The target is a Rho guanine nucleotide exchange factor from Lachnospiraceae, possibly just one domain of it: MKEFVDIEISGSHLRYDENDPIAVNISGNHYIDGDIHKITYVEEAQGFDEIILNTIIVKKNRVEIIKEGVVNSRMVFANNTRYKTIYDTPFGRLDMETETKLLLIDMSEEEINVYVEYILYIEGDRASNSKMRIHIVEAVDRVDNKGG

The starting design is a 75-residue helical minibinder: MDAKEITEKFKEILKILEKLIKKSNSSEIFELYREVFKKFVLFLEFYGYGDVDLDEAKETLEKLAKRAAKALEKQ

Structure prediction before any mutation:
Amino acid sequence: MKEFVDIEISGSHLRYDENDPIAVNISGNHYIDGDIHKITYVEEAQGFDEIILNTIIVKKNRVEIIKEGVVNSRMVFANNTRYKTIYDTPFGRLDMETETKLLLIDMSEEEINVYVEYILYIEGDRASNSKMRIHIVEAVDRVDNKGG
Amino acid sequence: MDAKEITEKFKEILKILEKLIKKSNSSEIFELYREVFKKFVLFLEFYGYGDVDLDEAKETLEKLAKRAAKALEKQ
Repeated sequence: MKEFVDIEISGSHLRYDENDPIAVNISGNHYIDGDIHKITYVEEAQGFDEIILNTIIVKKNRVEIIKEGVVNSRMVFANNTRYKTIYDTPFGRLDMETETKLLLIDMSEEEINVYVEYILYIEGDRASNSKMRIHIVEAVDRVDNKGG
Repeated sequence: MDAKEITEKFKEILKILEKLIKKSNSSEIFELYREVFKKFVLFLEFYGYGDVDLDEAKETLEKLAKRAAKALEKQ
């Protein structure tokens, strides 16, 4: 899998309708070390005019999502796992916990697919039932374009 | 109201409540601050995946803003 990737992330935290959810499409970087895939991308924090560096670590049965910048957090998903973390912002820190209900990972030479269902707890209270899909593909090589 | 405007309003409310906490040291105002902060973090997490109900977020924000305004009036 090449260094440059296209990343599509979508989640579902809302009252459902039958329309397709809006997905976030981002360009990023991919590095592999043995069986460990590391994907990095930068996002602009909503309303902060600042950036967040995101690192997605994918292993055979585990996914970690690390945010660094104006917001700092680390979420870990693995089947049959509850993971406690601290969500750190300029306005304070929150104790968060994720309870993984389902994690599916499918990897090939060209793409990575992650699907997770989890319960999010904030300060001990159940805050949401969440679903997240991450699709990572090699960035399309530039083919010869006809002259402009 | 878009997501950036909602974010700025959450930040404004939190800053107002922080000042009130410093002035009064009220546990009631501190608990309101924590509630606004938890709702703000949820909004940020849901928006980060492109899947947030902006109308619901706006209604939540308006309720919290009214409570903060009442706390300010009791100064």

The site is a face of the target's strands, including Tyr87, Leu94 and Met132, bordered by loops that carry Gln46, Phe48 and Phe91. The binder's second helix lies along it, flanked by the first helix and a loop. All structures and outcomes here are computed rather than measured, so every statement about binding is a prediction. Each step mutates the best design so far and is judged against it.

Are F37S and V41L together tolerated, when the binder's Phe37 covers the target's Thr89 and Phe91 through Leu94, and its Val41 meets target Tyr87 and Leu94? No, predicted affinity falls, and the starting design stays. The mutant cannot be placed reliably on the target. Stripping a large nonpolar side chain may be to blame, but the two effects cannot be separated.

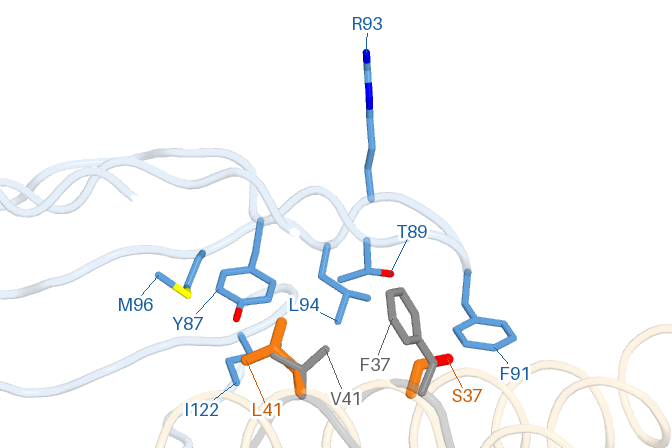
F37S and V41L near target Tyr87, Phe91 and Leu94, with old side chains gray, new ones orange and target residues blue. Dashes in these pictures mark polar contacts in a single prediction; the text goes by what most predictions agree on, which may be fewer bonds.

The binder's Leu42 rests against the target's Ile122 and Ala127, so is L42W worth making? Probably not, as binding is predicted to fall. Tryptophan leaves both partners and lies against target His13, which suggests it is too bulky for the space leucine fills.

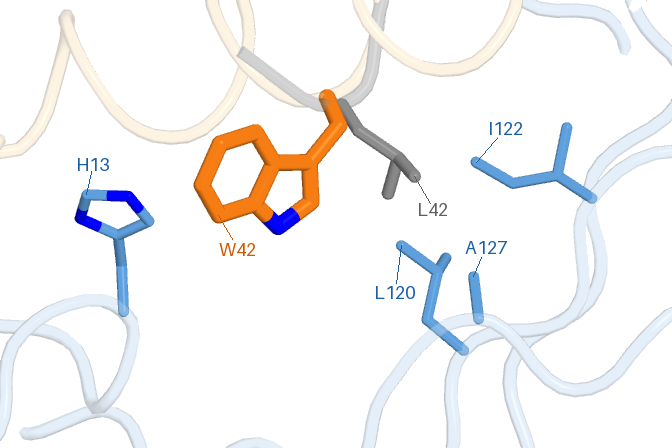
L42W with target His13, Ile122 and Ala127.

Suppose D53F replaces a binder loop aspartate that only grazes the target's Leu14: would that be an upgrade? No, the prediction is more of a wash. The ring finds no lasting partner, so it probably buries little surface. Elsewhere, binder Lys4 loses its salt bridge to target Asp49, and binder Lys11 leaves target Phe48.

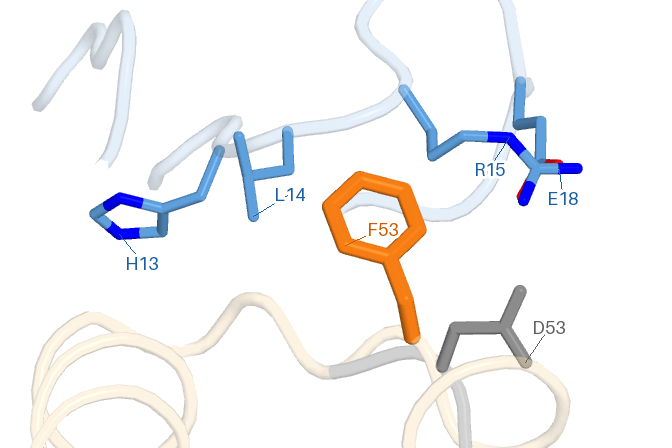
D53F with target His13, Leu14, Arg15 and Glu18.

Can the binder tolerate R34N, where Arg34 forms a salt bridge with the target's Glu123? Yes, with predicted affinity about unchanged. Asparagine makes no steady contact with the target. The bridge seems to add little, as is common for charge pairs exposed to water.

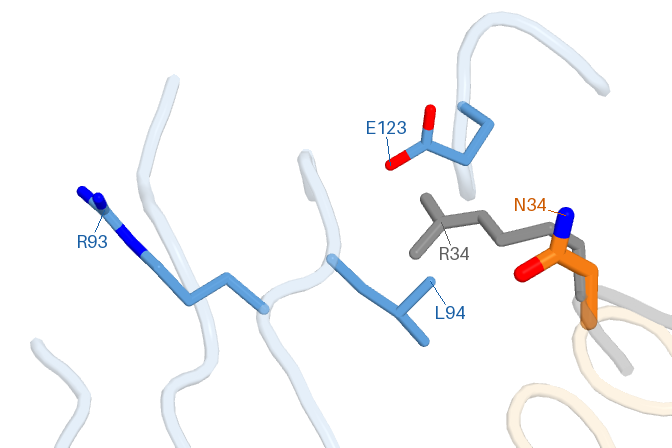
R34N with target Arg93, Leu94 and Glu123.

Is F37L worth a try, given that the binder's Phe37 spans the target's Thr89, Phe91, Gly92, Arg93 and Leu94? Yes, a large gain in binding is predicted, and this becomes the best design so far. Leucine keeps target Phe91, Gly92 and Leu94 but drops the others, and binder Lys4 loses its bridge to target Asp49. The smaller footprint does not itself explain the gain. Perhaps leucine supplies nonpolar contact without the crowding of a rigid ring.

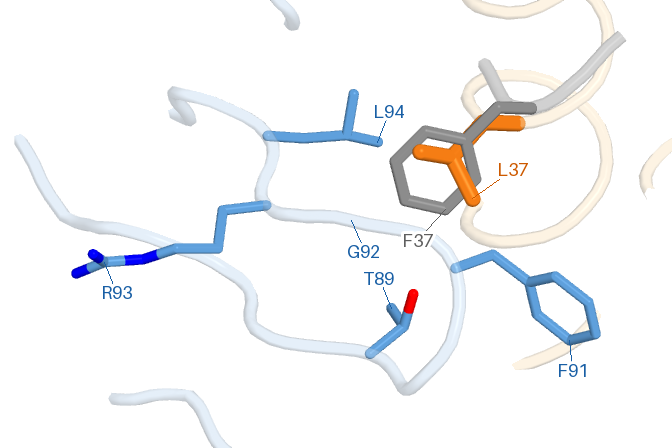
F37L with target Thr89, Phe91, Gly92 and Leu94.

Would T7S with D51Y be an upgrade, where binder Thr7 touches target Gln46 and Gly47, and binder Asp51 lies along target Gly11 to His13, hydrogen bonding to Ser12 and His13? No, predicted binding is about the same. Ser7 keeps threonine's hydrogen bond to the target's Gln46 backbone but leaves Gly47. Tyr51 reaches target Ser130 and hydrogen bonds to Tyr118, while binder Tyr49 loses a backbone bond to target Gly11. Gains and losses may cancel.

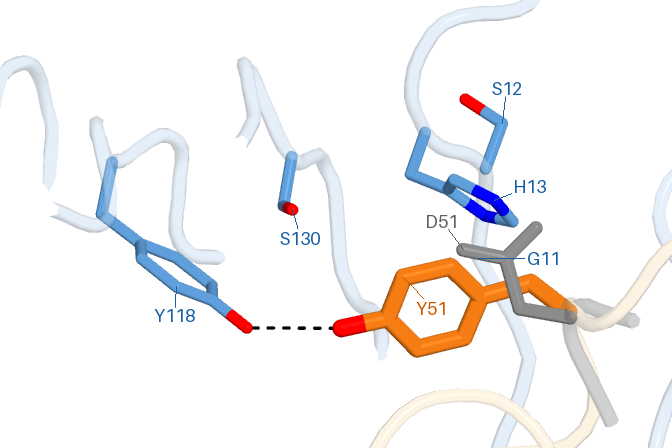
D51Y with target Gly11, His13, Tyr118 and Ser130.

Is D51M tolerated in place of that same aspartate and its hydrogen bonds to the target's Ser12 and His13? Yes, and predicted affinity even improves, so the mutation is carried forward. Methionine keeps a backbone bond to target His13 and extends to Tyr118, Ser130 and Met132. Binder Glu56 also gains a hydrogen bond to that histidine. A flexible nonpolar chain probably suits this patch, reaching the target's Met132 as neither aspartate nor tyrosine does.

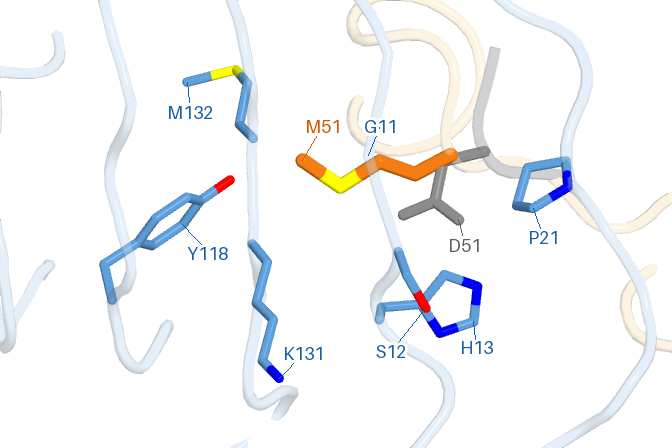
D51M with target Gly11, His13, Tyr118 and Met132.

With the binder's Leu44 now touching the target's Phe48, is L44M worthwhile? Not for binding, where no real change is expected. Methionine meets target Val71 instead, apparently trading one nonpolar contact for a comparable one.

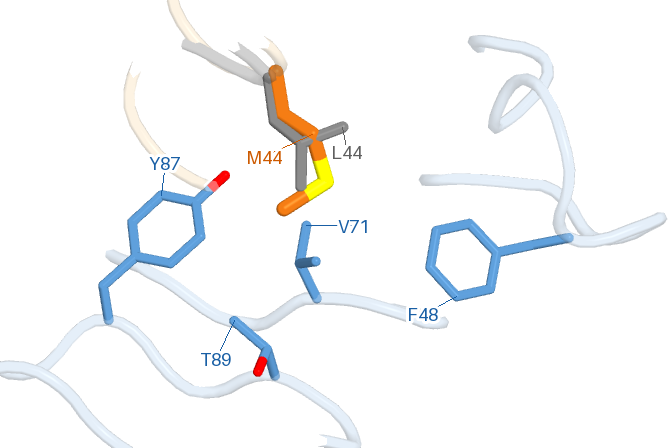
L44M with target Phe48, Val71 and Tyr87.

Suppose E45T replaces the binder glutamate that leans on the target's Tyr87: does the design move up? No, it is predicted to stay about level. Threonine only brushes target Met75, Tyr87 and Met96, while binder Tyr49 slips away from target Ile65 and Lys67. Threonine may be too short and polar to exploit this largely nonpolar patch.

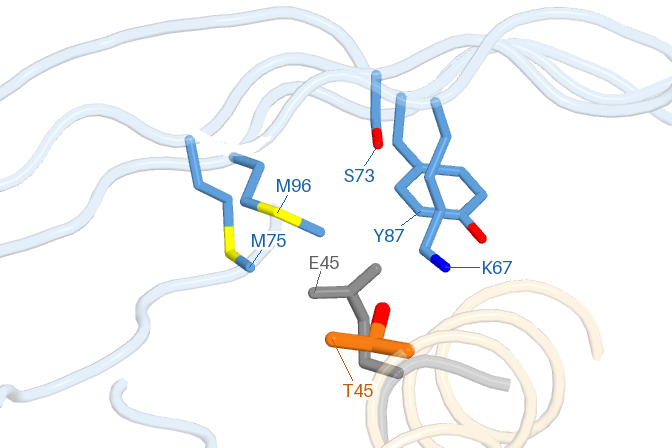
E45T with target Met75, Tyr87 and Met96.

The binder's Phe40 sits against the target's Phe48 and Phe91, so is F40E tolerated? No, the model predicts a loss of affinity, and the mutation is dropped. Glutamate hardly reaches either ring. The likely cost is breaking up an aromatic cluster and leaving a charge beside it.

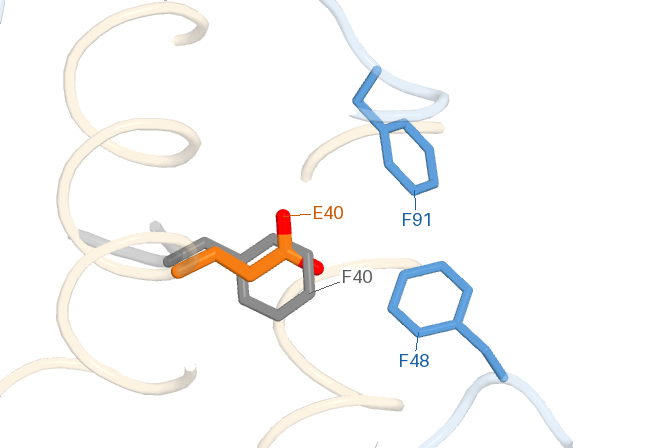
F40E with target Phe48 and Phe91.

Is L37Q worth it, where the binder's leucine contacts the target's Phe91, Gly92 and Leu94? Probably not, since weaker binding is predicted. Glutamine still touches target Leu94 and hydrogen bonds to the Phe91 backbone, but binder Lys11, Lys15 and Tyr33 all lose their hold on Phe91. A polar tip seems a poor exchange for nonpolar contact with this loop.

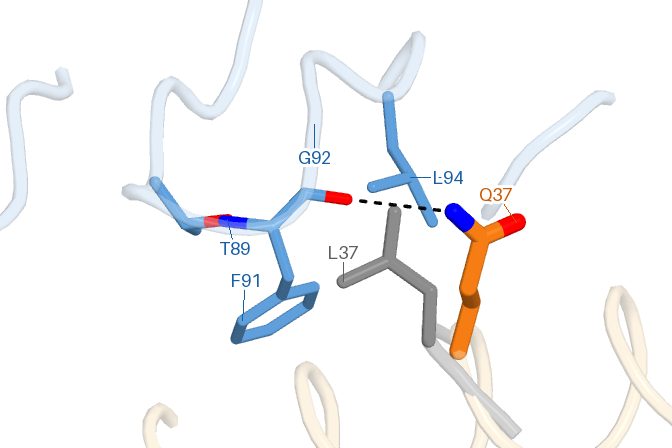
L37Q with target Phe91, Gly92 and Leu94.

If Y47R replaces the binder tyrosine lying against the target's Gln46, is that an upgrade? No, it comes out as a predicted draw. Arginine keeps the contact and hydrogen bonds to both the backbone and side chain of that glutamine. Such bonds may merely replace ones made with water.

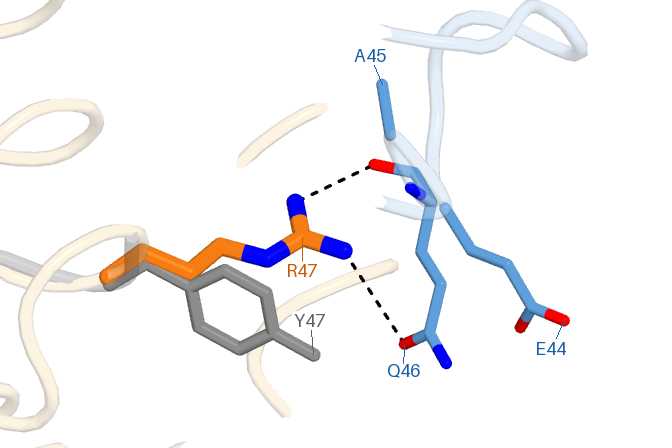
Y47R with target Glu44, Ala45 and Gln46.

Does the binder tolerate E8L with L37T, when its Glu8 just skims target Gly47 and its Leu37 meets target Phe91, Gly92 and Leu94? No, computed affinity drops, and neither mutation is kept. Leu8 settles against target Gly47, but Thr37 retains only Leu94, and binder Lys15 leaves target Phe91. The shorter residue at 37 is the likelier cause, though it is not tested alone.

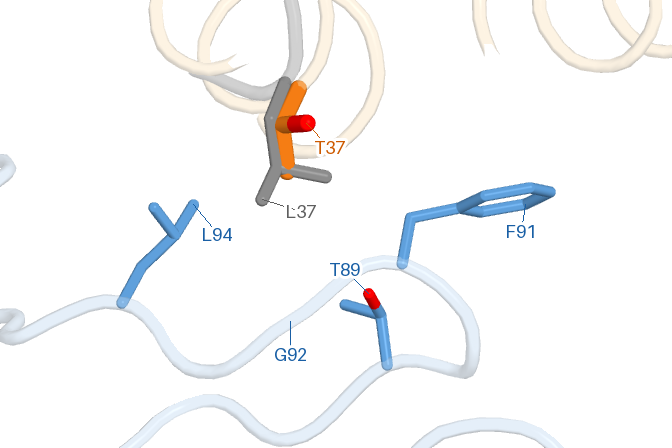
L37T with target Phe91, Gly92 and Leu94.

Would K11Q be worth making, given that binder Lys11 hydrogen bonds to the target's Gly47 backbone and lies against Phe48 and Phe91? Not for binding, which is expected to hold steady. Glutamine reproduces all these contacts, so the positive charge appears unnecessary.

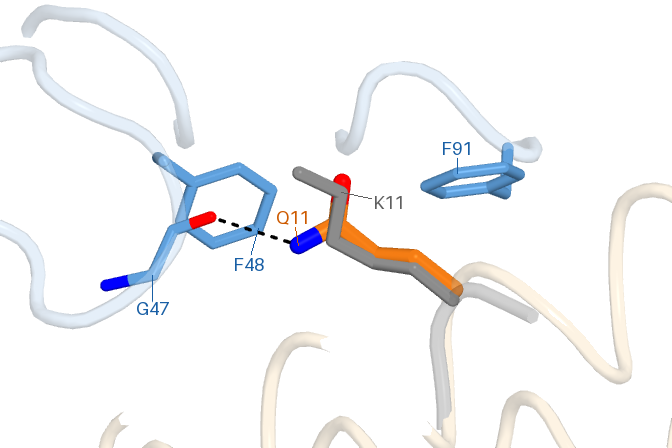
K11Q with target Gly47, Phe48 and Phe91.

Suppose Y49D replaces the binder tyrosine nestled among the target's Ile9, Ile65, Lys67, Met75 and Met132: is that an upgrade? No, it is a predicted downgrade. Aspartate forms a salt bridge with target Lys67 but gives up the other partners, and binder Met51 leaves target Ser130. The charge pair seemingly cannot make up for emptying a nonpolar pocket.

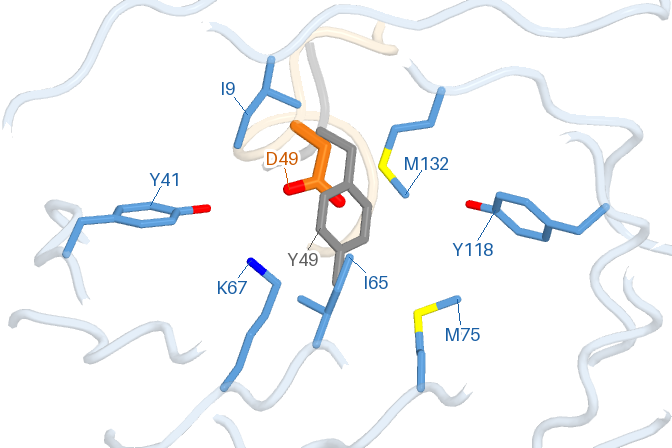
Y49D with target Ile9, Ile65, Lys67, Met75 and Met132.

Is Y49M tolerated in the same pocket, where tyrosine reaches from target Ile9 and Met132 across to Ile65, Lys67 and Met75? No, affinity is predicted to decline, so Tyr49 stays. Methionine holds only target Ile9 and Met132, and binder Met51 loses target Ser130 and Met132. Being nonpolar is apparently not enough here, and the breadth of the ring probably matters.

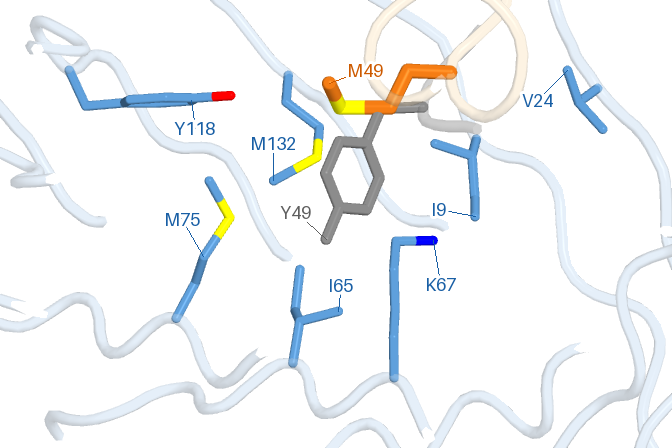
Y49M with target Ile9, Ile65, Met75 and Met132.

What about L37Y for the binder leucine beside the target's Phe91, Gly92 and Leu94: is it worth it? No, binding is predicted to fall sharply. Tyrosine keeps those partners and adds hydrogen bonds to target Thr89 and the Gly92 backbone, while binder Arg34 loses its bond to the target's Arg93 backbone. These contacts hardly explain so large a drop. Since phenylalanine also trails leucine by far, an aromatic ring may simply fit badly.

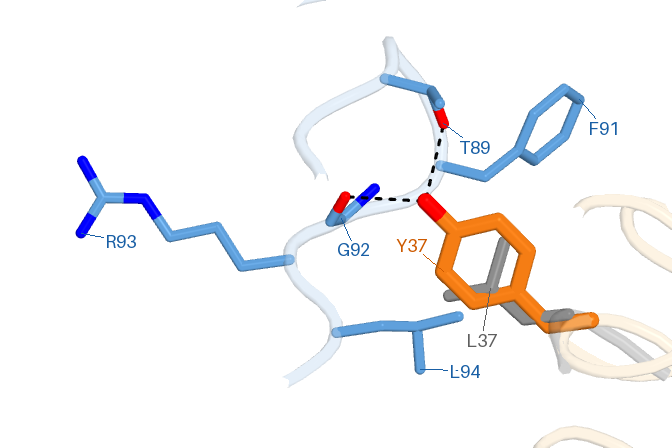
L37Y with target Thr89, Phe91, Gly92 and Leu94.

Would E45I with G48S be an upgrade, where binder Glu45 touches target Tyr87 and binder Gly48 has only faint contact with target Val24, Tyr41 and Glu43? Yes, it is a predicted upgrade, and both mutations are carried forward. Ile45 fits against target Met75, Tyr87 and Met96, and Ser48 hydrogen bonds to target Glu43 and Lys67. Binder Val52 and Leu54 also gain target Ile22, though a few contacts go, including that of binder Tyr49 with target Ile9. Each new side chain plausibly matches its surroundings, one nonpolar and one polar, but neither can be credited alone.

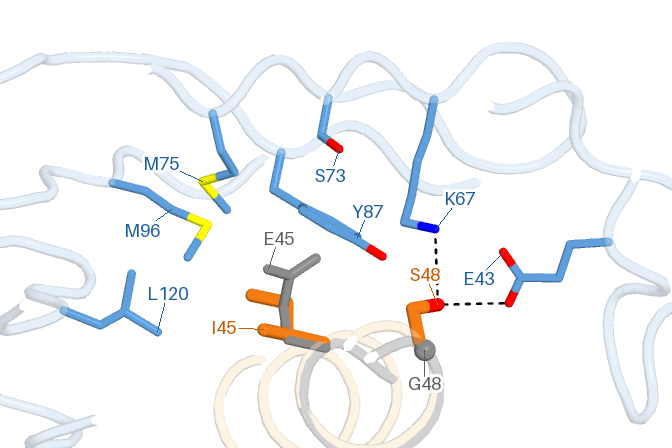
E45I and G48S with target Glu43, Lys67, Met75, Tyr87 and Met96.

Is K11V tolerated, in place of the binder lysine that bonds to the target's Gly47 backbone and flanks Phe48 and Phe91? Yes, predicted affinity is essentially unchanged, and the best design so far stands. Valine loses the hydrogen bond but still touches both rings, suggesting that this bond, like the charge, is dispensable.

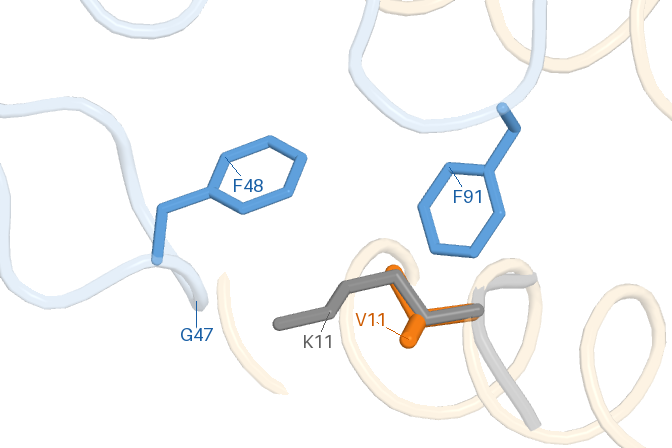
K11V with target Gly47, Phe48 and Phe91.

The best design overall carries F37L, E45I, G48S and D51M. It has a confidently modelled interface and is predicted to bind far better than the start: MDAKEITEKFKEILKILEKLIKKSNSSEIFELYREVLKKFVLFLIFYSYGMVDLDEAKETLEKLAKRAAKALEKQ

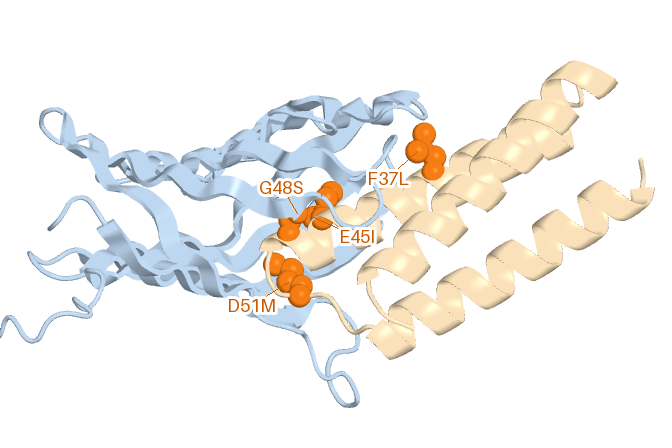
The final complex, with the target pale blue, the binder pale orange and side chains that differ from the start as orange spheres.

For this target, the predictions favor well-fitted nonpolar side chains along the binder's second helix and the loop after it. Binder position 37 is best served by leucine against target Phe91 and Leu94, with aromatic and polar alternatives faring worse. Phenylalanine suits binder position 40 beside target Phe48 and Phe91, leucine suits 42 beside Ile122, and tyrosine suits 49 among Ile65, Met75 and Met132. Methionine at binder position 51 is favored for the patch at target Tyr118 and Met132. Isoleucine at 45 and serine at 48 are favored as a pair, one over the target's Met75, Tyr87 and Met96, the other bonding to its Glu43 and Lys67.

Binder positions 11, 34, 44, 47 and 53 accept the substitutions tried with little predicted effect. The predictions argue against acidic residues at 40 or 49, a slimmer side chain at 49, and extra bulk at 37 or 42. They also discourage giving up a snug nonpolar contact for a new hydrogen bond or salt bridge.